A binder for this site has to cover greasy side chains while accommodating the charged ones among them, on a surface of β-strands and loops. The target is a bacterial type II secretion system protein E domain-containing protein from Lysinibacillus, and the binder is a helical miniprotein of 71 residues. All structures and outcomes here come from computation, and no affinity has been measured.

Target sequence: MQNFETVVEKKCEQLLLKAYHFGASDLLLVPESVRYRIYFRKYDKLLQAGELPNELAERMISFYKFLAALDISERRKPQSGSFQKAMEQDQYAFRVSTLPSVFFKESLIIL

Starting binder: SEEARNRTYARLHEAELIIIREKIAAGGSKKRRELLEEIEAALEEIIADPSKVLEINEEAQALMREVEALQ

Structure prediction before any mutation:
């Protein structure tokens, strides 16, 4: 296991936990030119929760797609799937959607 | 369902419009023409999306007018 892969898995889990503790209904990874933005949706408002370098974000998206049993190599068609993960003491189902962005990279939304 | 997919597209476009608004606000240099062309292309794609969420379309149209006024 490469150090970058270990970092990616930890970042994915930490981000889900942050969204969960924030009470977000949606977690979004949205590309722009040289980076991705992280948004949490709460009370029907998008709040920027951070940024990621493109390399890391793309790896994180691939990991969430892997968990949701999506086609990792398919980046141009919308996809939807789900995975389950224990969040503290409860089992939680996360729904993953991937969509092409107007900024020409793949976006990810987790509910 | 198709409704869930449309809501997902609307959520993505909402985030994209926030990014676009920030790029418009950051303009003001000679690179401005290239930036505005990229913004117009992105707005055209959002407007052309068959999404039925009127609020997204109205906001994209308003931002397009702002971009046109800067030129």
């Amino acid at each position: 296991m490469q150090n970058f892969e270990t970092v990616v898995e930890k970042k994915c889990e930490q981000l889900l936990l942050k969204a969960y503790h924030f009470g977000a209904s949606d977690l979004l990874l949205v590309p722009e030119s040289v980076r991705y933005r992280i948004y949490f949706r709460k009370y029907d408002k998008l709040l920027q929760a951070g940024e990621l370098p493109n390399e890391l974000a793309e790896r994180m998206i691939s990991f969430y797609k892997f968990l949701a049993a999506l086609d990792i190599s398919e980046r141009r068609k919308p996809q939807s799937g789900s995975f389950q993960k224990a969040m503290e003491q409860d089992q939680y189902a996360f729904r993953v959607s991937t969509l092409p962005s107007v900024f020409f990279k793949e976006s990810l939304i987790i509910l | 369902s198709e409704e869930a997919r449309n809501r997902t597209y609307a959520r993505l476009h909402e985030a994209e419009l926030i990014i676009i608004r920030e790029k418009i606000a950051a303009g003001g240099s000679k690179k401005r023409r290239e930036l505005l062309e990229e913004i117009e292309a992105a707005l055209e794609e959002i407007i052309a999306d068959p999404s039925k969420v009127l609020e997204i379309n109205e906001e994209a149209q308003a931002l397009m007018r702002e971009v046109e006024a800067l030129q």

Each variant is compared with the parent sequence, meaning the best design so far.

## Variant 1: Y9N/I19L

In binder helix 1, Tyr9 rests on target Leu99, and Ile19 on target Val30, Glu32, Arg37 and Phe103. The modelled interface deteriorates sharply, leaving no reliable pose. Losing the ring or reshaping the aliphatic side chain could be responsible.

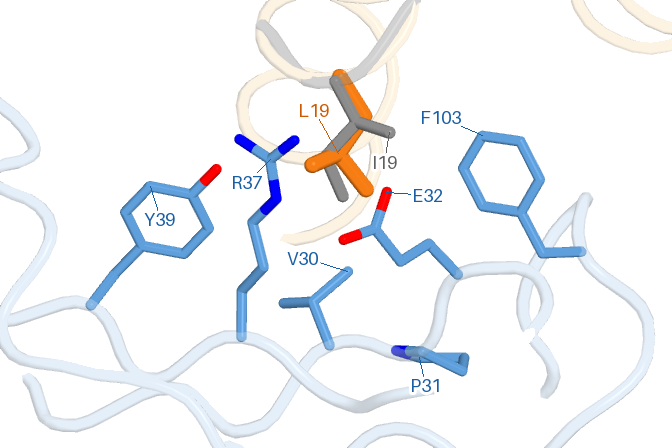
I19L near target Val30, Glu32, Arg37 and Phe103, with the variant overlaid on the parent's pose (old side chain gray, new orange, target blue). In every panel, a dashed line is a polar contact in that particular model; the text counts only contacts that most of the models share.

## Variant 2: Q61V

Gln61, in binder helix 3, has no persistent target contact. Its replacement is predicted to be strongly beneficial and is carried forward. Val61 meets target Val102 and Phe104, probably giving these nonpolar residues a better partner than a flexible amide.

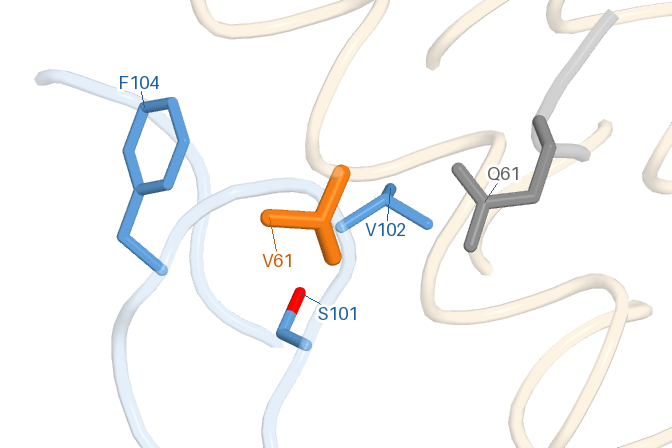
Q61V beside target Val102 and Phe104, with the old binder overlaid on the new pose.

## Variant 3: A15G

Binder Ala15, in helix 1, touches target Tyr39. The change is predicted to be neutral, so the parent sequence stands. Gly15 hydrogen-bonds to Tyr39 through its backbone and binder Ile18 reaches the same ring, perhaps compensating for the missing methyl group.

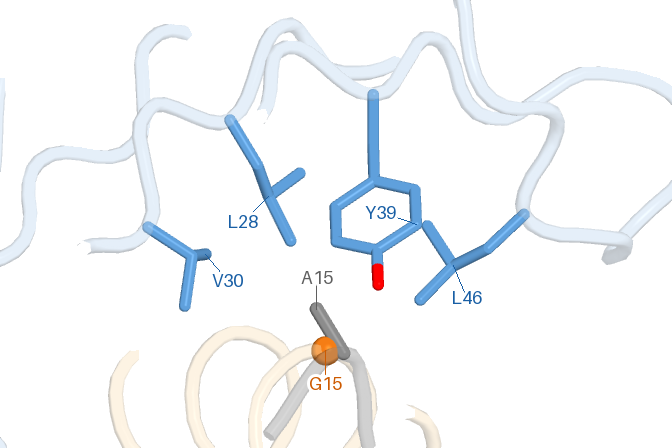
A15G near target Val30 and Tyr39.

## Variant 4: K23H

Binder Lys23, late in helix 1, lies against target Phe103. The modelled interface improves, and His23 joins the parent sequence. The imidazole hydrogen-bonds to target Glu32, a link that lysine did not make and a plausible source of the gain.

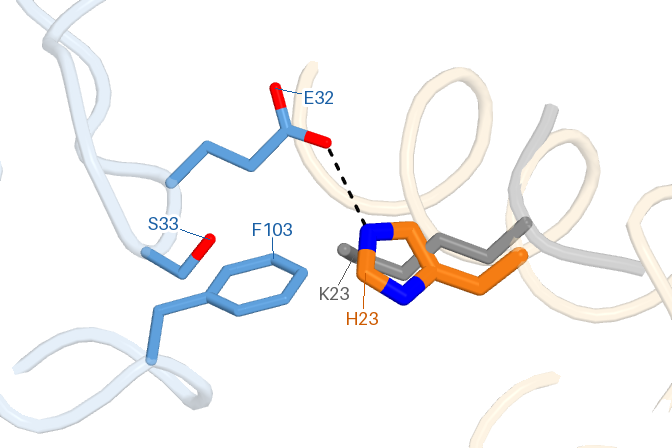
K23H with target Glu32 and Phe103.

## Variant 5: I18V/E22K

In binder helix 1, Ile18 contacts target Leu46, while Glu22 forms a salt bridge with target Arg37 despite lying near target Glu32. The pair is predicted to be strongly deleterious and is dropped. Val18 only grazes target Tyr39, and Lys22 brings positive charge to Arg37. Lost packing and repulsion may both contribute.

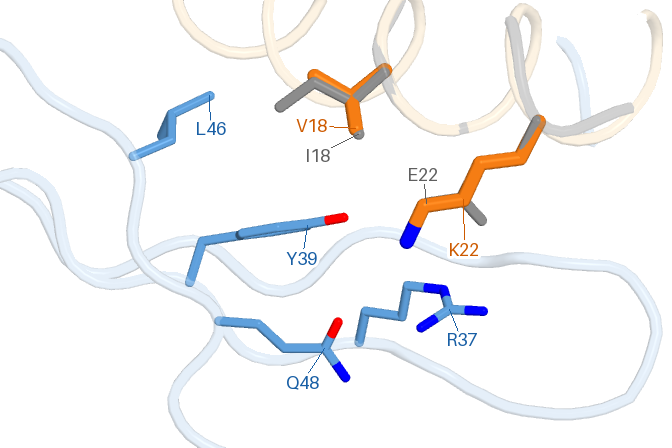
I18V/E22K near target Arg37, Tyr39 and Leu46.

## Variant 6: H13M/M64L

Binder His13, in helix 1, only brushes target Leu99; Met64, in helix 3, lies across target Val102, Phe103 and Phe104. The modelled interface deteriorates markedly, and neither replacement is kept. Met13 settles against Leu99 and Leu64 retains methionine's partners, so these contacts leave the decline unexplained.

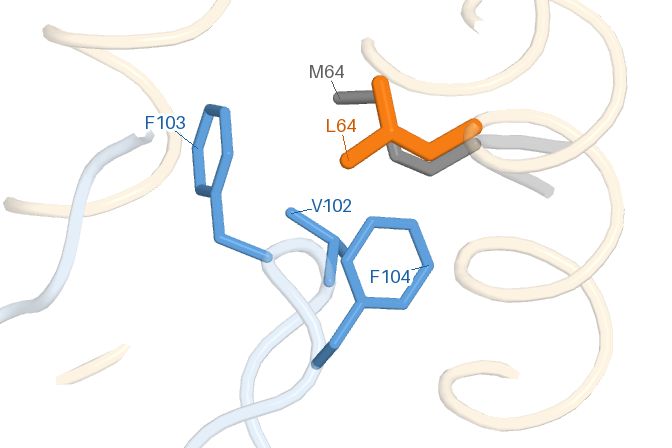
M64L beside target Val102, Phe103 and Phe104.

## Variant 7: E16D/M64R

Binder Glu16, in helix 1, hydrogen-bonds to target Ser101 and the backbone of Val102, while binder Met64 covers target Val102 through Phe104. Together the replacements are predicted to be strongly deleterious and are discarded. Asp16 loses those hydrogen bonds, and Arg64 keeps only Val102. Shorter reach and a charge beside aromatic rings are both possible causes.

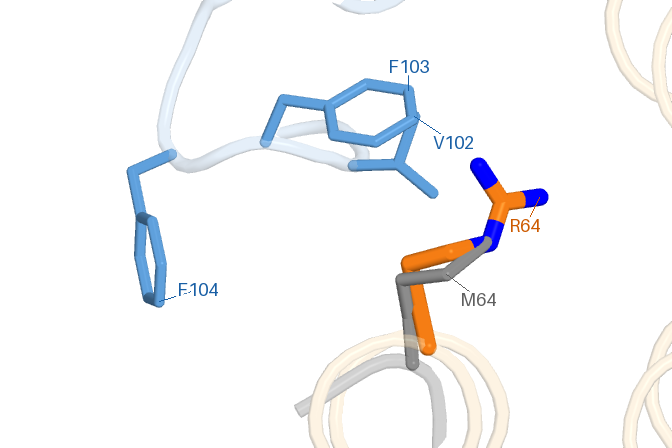
M64R with target Val102, Phe103 and Phe104.

## Variant 8: H23E

Binder His23 hydrogen-bonds to target Glu32. With glutamate here the modelled interface deteriorates greatly, so histidine stays. Glu23 finds no lasting partner, presumably because a carboxylate cannot donate that bond and is repelled by Glu32.

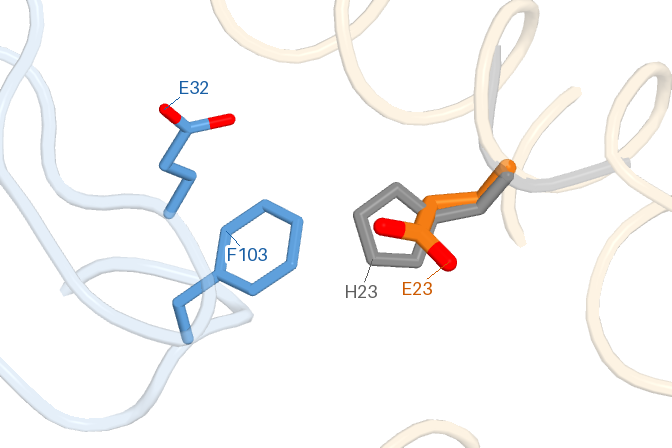
H23E near target Glu32 and Phe103.

## Variant 9: R11D

Binder Arg11, in helix 1, forms a salt bridge with target Asp26 and touches target Ile109 and Arg41, despite sharing the latter's charge. The reversal is predicted to be highly deleterious and is rejected. Asp11 pairs with Arg41 but sits near Asp26 and loses arginine's packing. The new salt bridge apparently cannot replace what the long cation supplied.

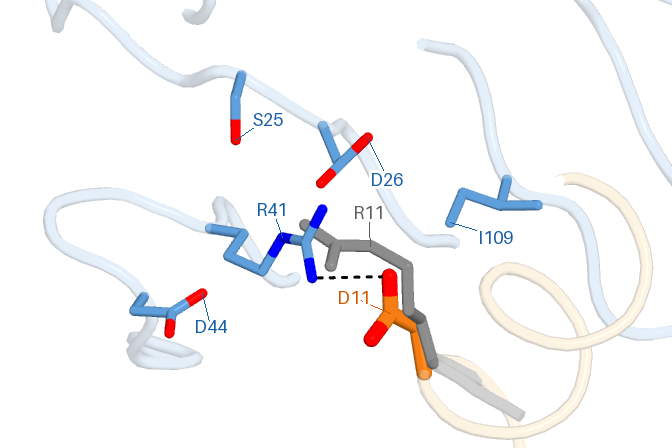
R11D among target Asp26, Arg41 and Ile109.

## Variant 10: E16D

Here binder Glu16, which hydrogen-bonds to target Ser101 and the Val102 backbone, is shortened alone. The modelled interface deteriorates, and the parent sequence is retained. Asp16 still touches Val102 but makes neither bond, suggesting that reach matters even when charge is conserved. The larger decline in variant 7 implies an added cost from M64R.

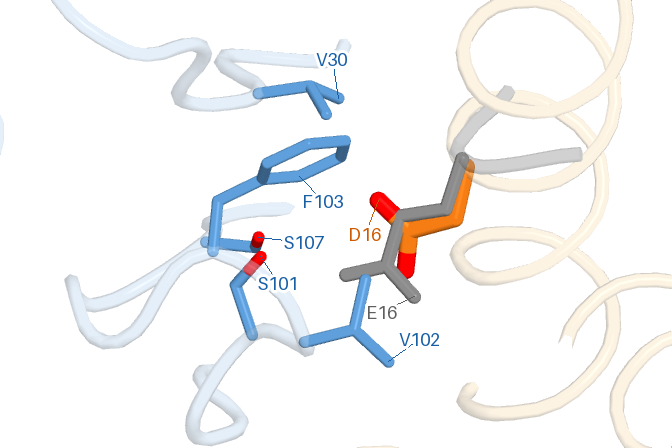
E16D near target Ser101, Val102 and Ser107.

## Variant 11: E14T

Binder Glu14, in helix 1, makes a salt bridge with target Arg41. Threonine is predicted to be severely deleterious and is not adopted. No dependable pose emerges; likely reasons are the lost charge pair and threonine's poorer fit to a helix.

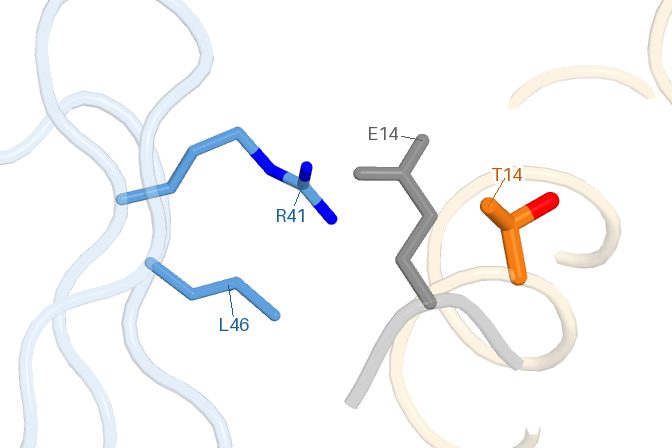
E14T near target Arg41 and Leu46.

## Variant 12: Y9F/H13L

Binder Tyr9 now lies against target Pro78, Ser97 and Leu99, while binder His13 just skims Leu99. The pair is predicted to be beneficial, and both enter the parent sequence. Phe9 keeps tyrosine's partners, and Leu13 makes fuller contact with Leu99. A more nonpolar face probably suits this patch, though the credit cannot be divided.

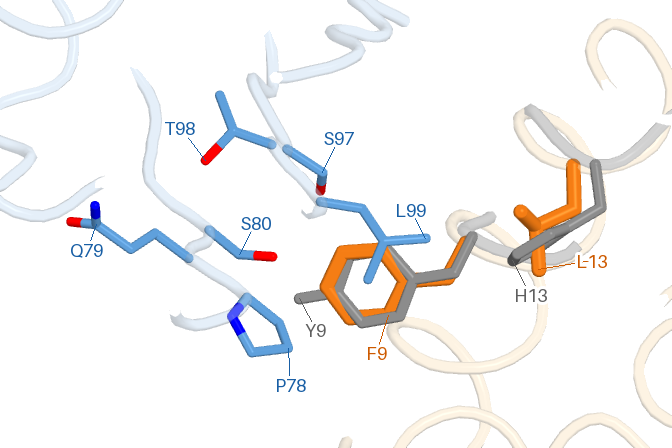
Y9F/H13L over target Pro78, Ser97 and Leu99.

## Variant 13: F9R

The ring of binder Phe9 covers target Pro78, Ser97 and Leu99. The modelled interface deteriorates steeply, so phenylalanine remains. Arg9 keeps only a glancing contact with Leu99. As with the asparagine in variant 1, a polar side chain seems a poor substitute for an aromatic ring.

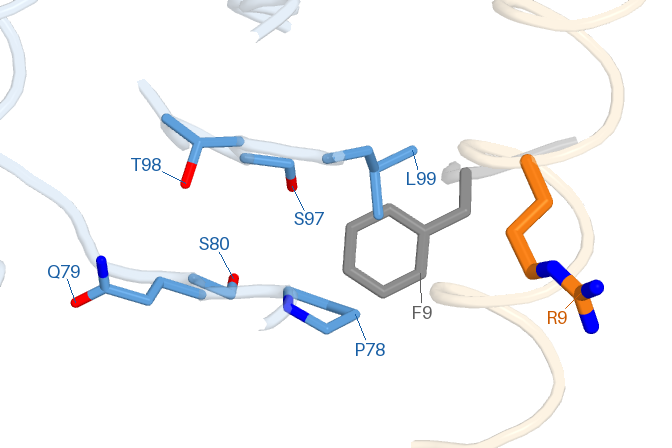
F9R near target Pro78, Ser97 and Leu99.

## Variant 14: E22Y

Binder Glu22 pairs with target Arg37, close to target Glu32. This replacement is predicted to be strongly deleterious and is set aside. The model gives no trustworthy pose. Both tyrosine and the earlier lysine remove the carboxylate, suggesting that its attraction to Arg37 outweighs repulsion from Glu32.

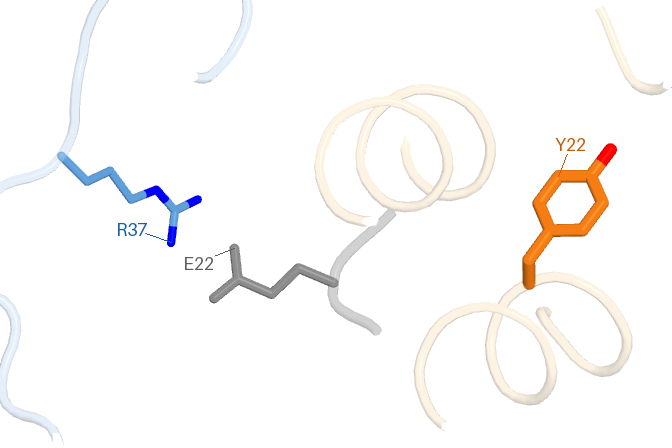
E22Y near target Arg37, with the variant overlaid on the parent's pose.

## Variant 15: L13M

Binder Leu13 sits against target Leu99. Methionine is predicted to be deleterious, and leucine is kept. Met13 still reaches Leu99, but binder Glu16 loses its bond to the target's Val102 backbone, and binder Ile20 and His23 lose some packing. Leucine's branched shape may seat the helix better, which would also fit variant 6.

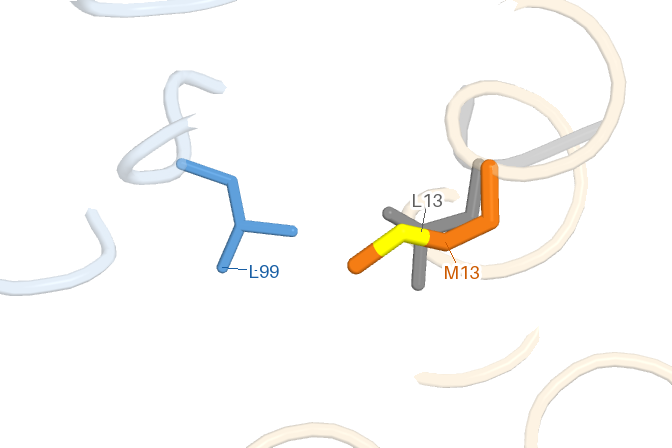
L13M beside target Leu99.

## Variant 16: E16M/I18L

Binder Glu16 now hydrogen-bonds to target Ser101, Ser107 and the Val102 backbone, and binder Ile18 touches target Leu46. The modelled interface deteriorates substantially, leaving the parent sequence unchanged. Leu18 preserves the Leu46 contact, while Met16 meets target Val102 and Phe103 without hydrogen bonds. Their loss is the likelier cause, as with aspartate, although I18L is not tested alone.

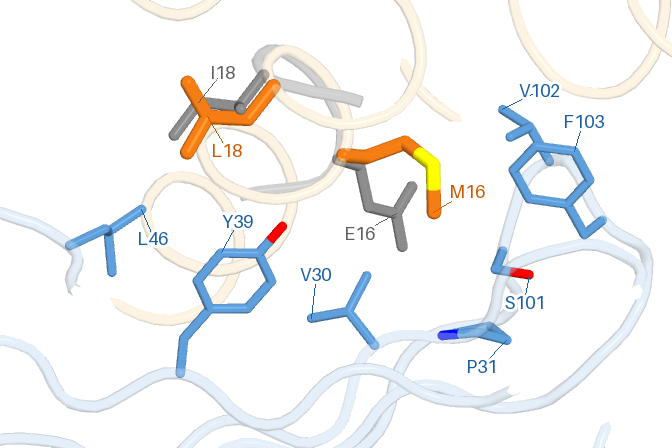
E16M/I18L near target Leu46, Ser101, Val102 and Phe103.

## What the predictions favor

The best design is variant 12, carrying Y9F/H13L/K23H/Q61V. Its modelled interface is confident and greatly improved over the start.

Final binder: SEEARNRTFARLLEAELIIIREHIAAGGSKKRRELLEEIEAALEEIIADPSKVLEINEEAVALMREVEALQ

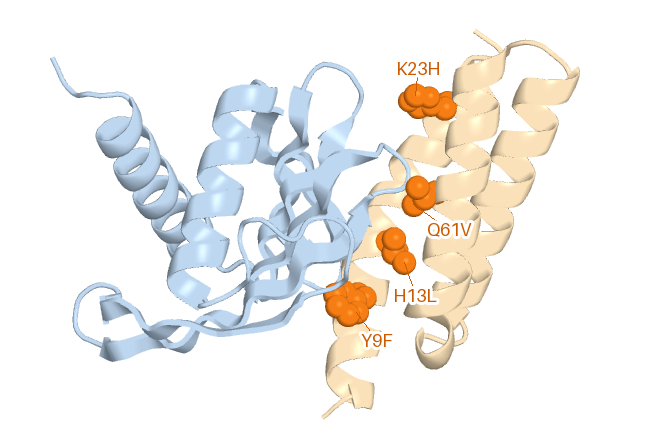
The final complex, with the target pale blue, the binder pale orange and side chains that differ from the start as orange spheres.

The predictions favor nonpolar cover in two places. Around target Pro78 and Leu99, they prefer an aromatic ring at binder position 9 with leucine at 13. On the target's Val102 to Phe104 stretch, they prefer valine at binder position 61, with methionine retained at 64. Binder Ile18 and Ile19 add packing, though each was replaced only alongside another change, and position 15 tolerates alanine or glycine.

The polar contacts appear to need both matching chemistry and reach. Binder Arg11 pairs with target Asp26, binder Glu14 with target Arg41, and binder Glu22 with target Arg37. Binder Glu16 reaches target Ser101, Ser107 and the Val102 backbone, and binder His23 hydrogen-bonds to target Glu32.

The models argue against removing or reversing those charges, shortening Glu16, placing an acid at 23, or putting arginine on the nonpolar patches at 9 and 64. Even exchanging leucine for methionine at 13 carries a predicted cost, so shape seems to matter alongside hydrophobicity.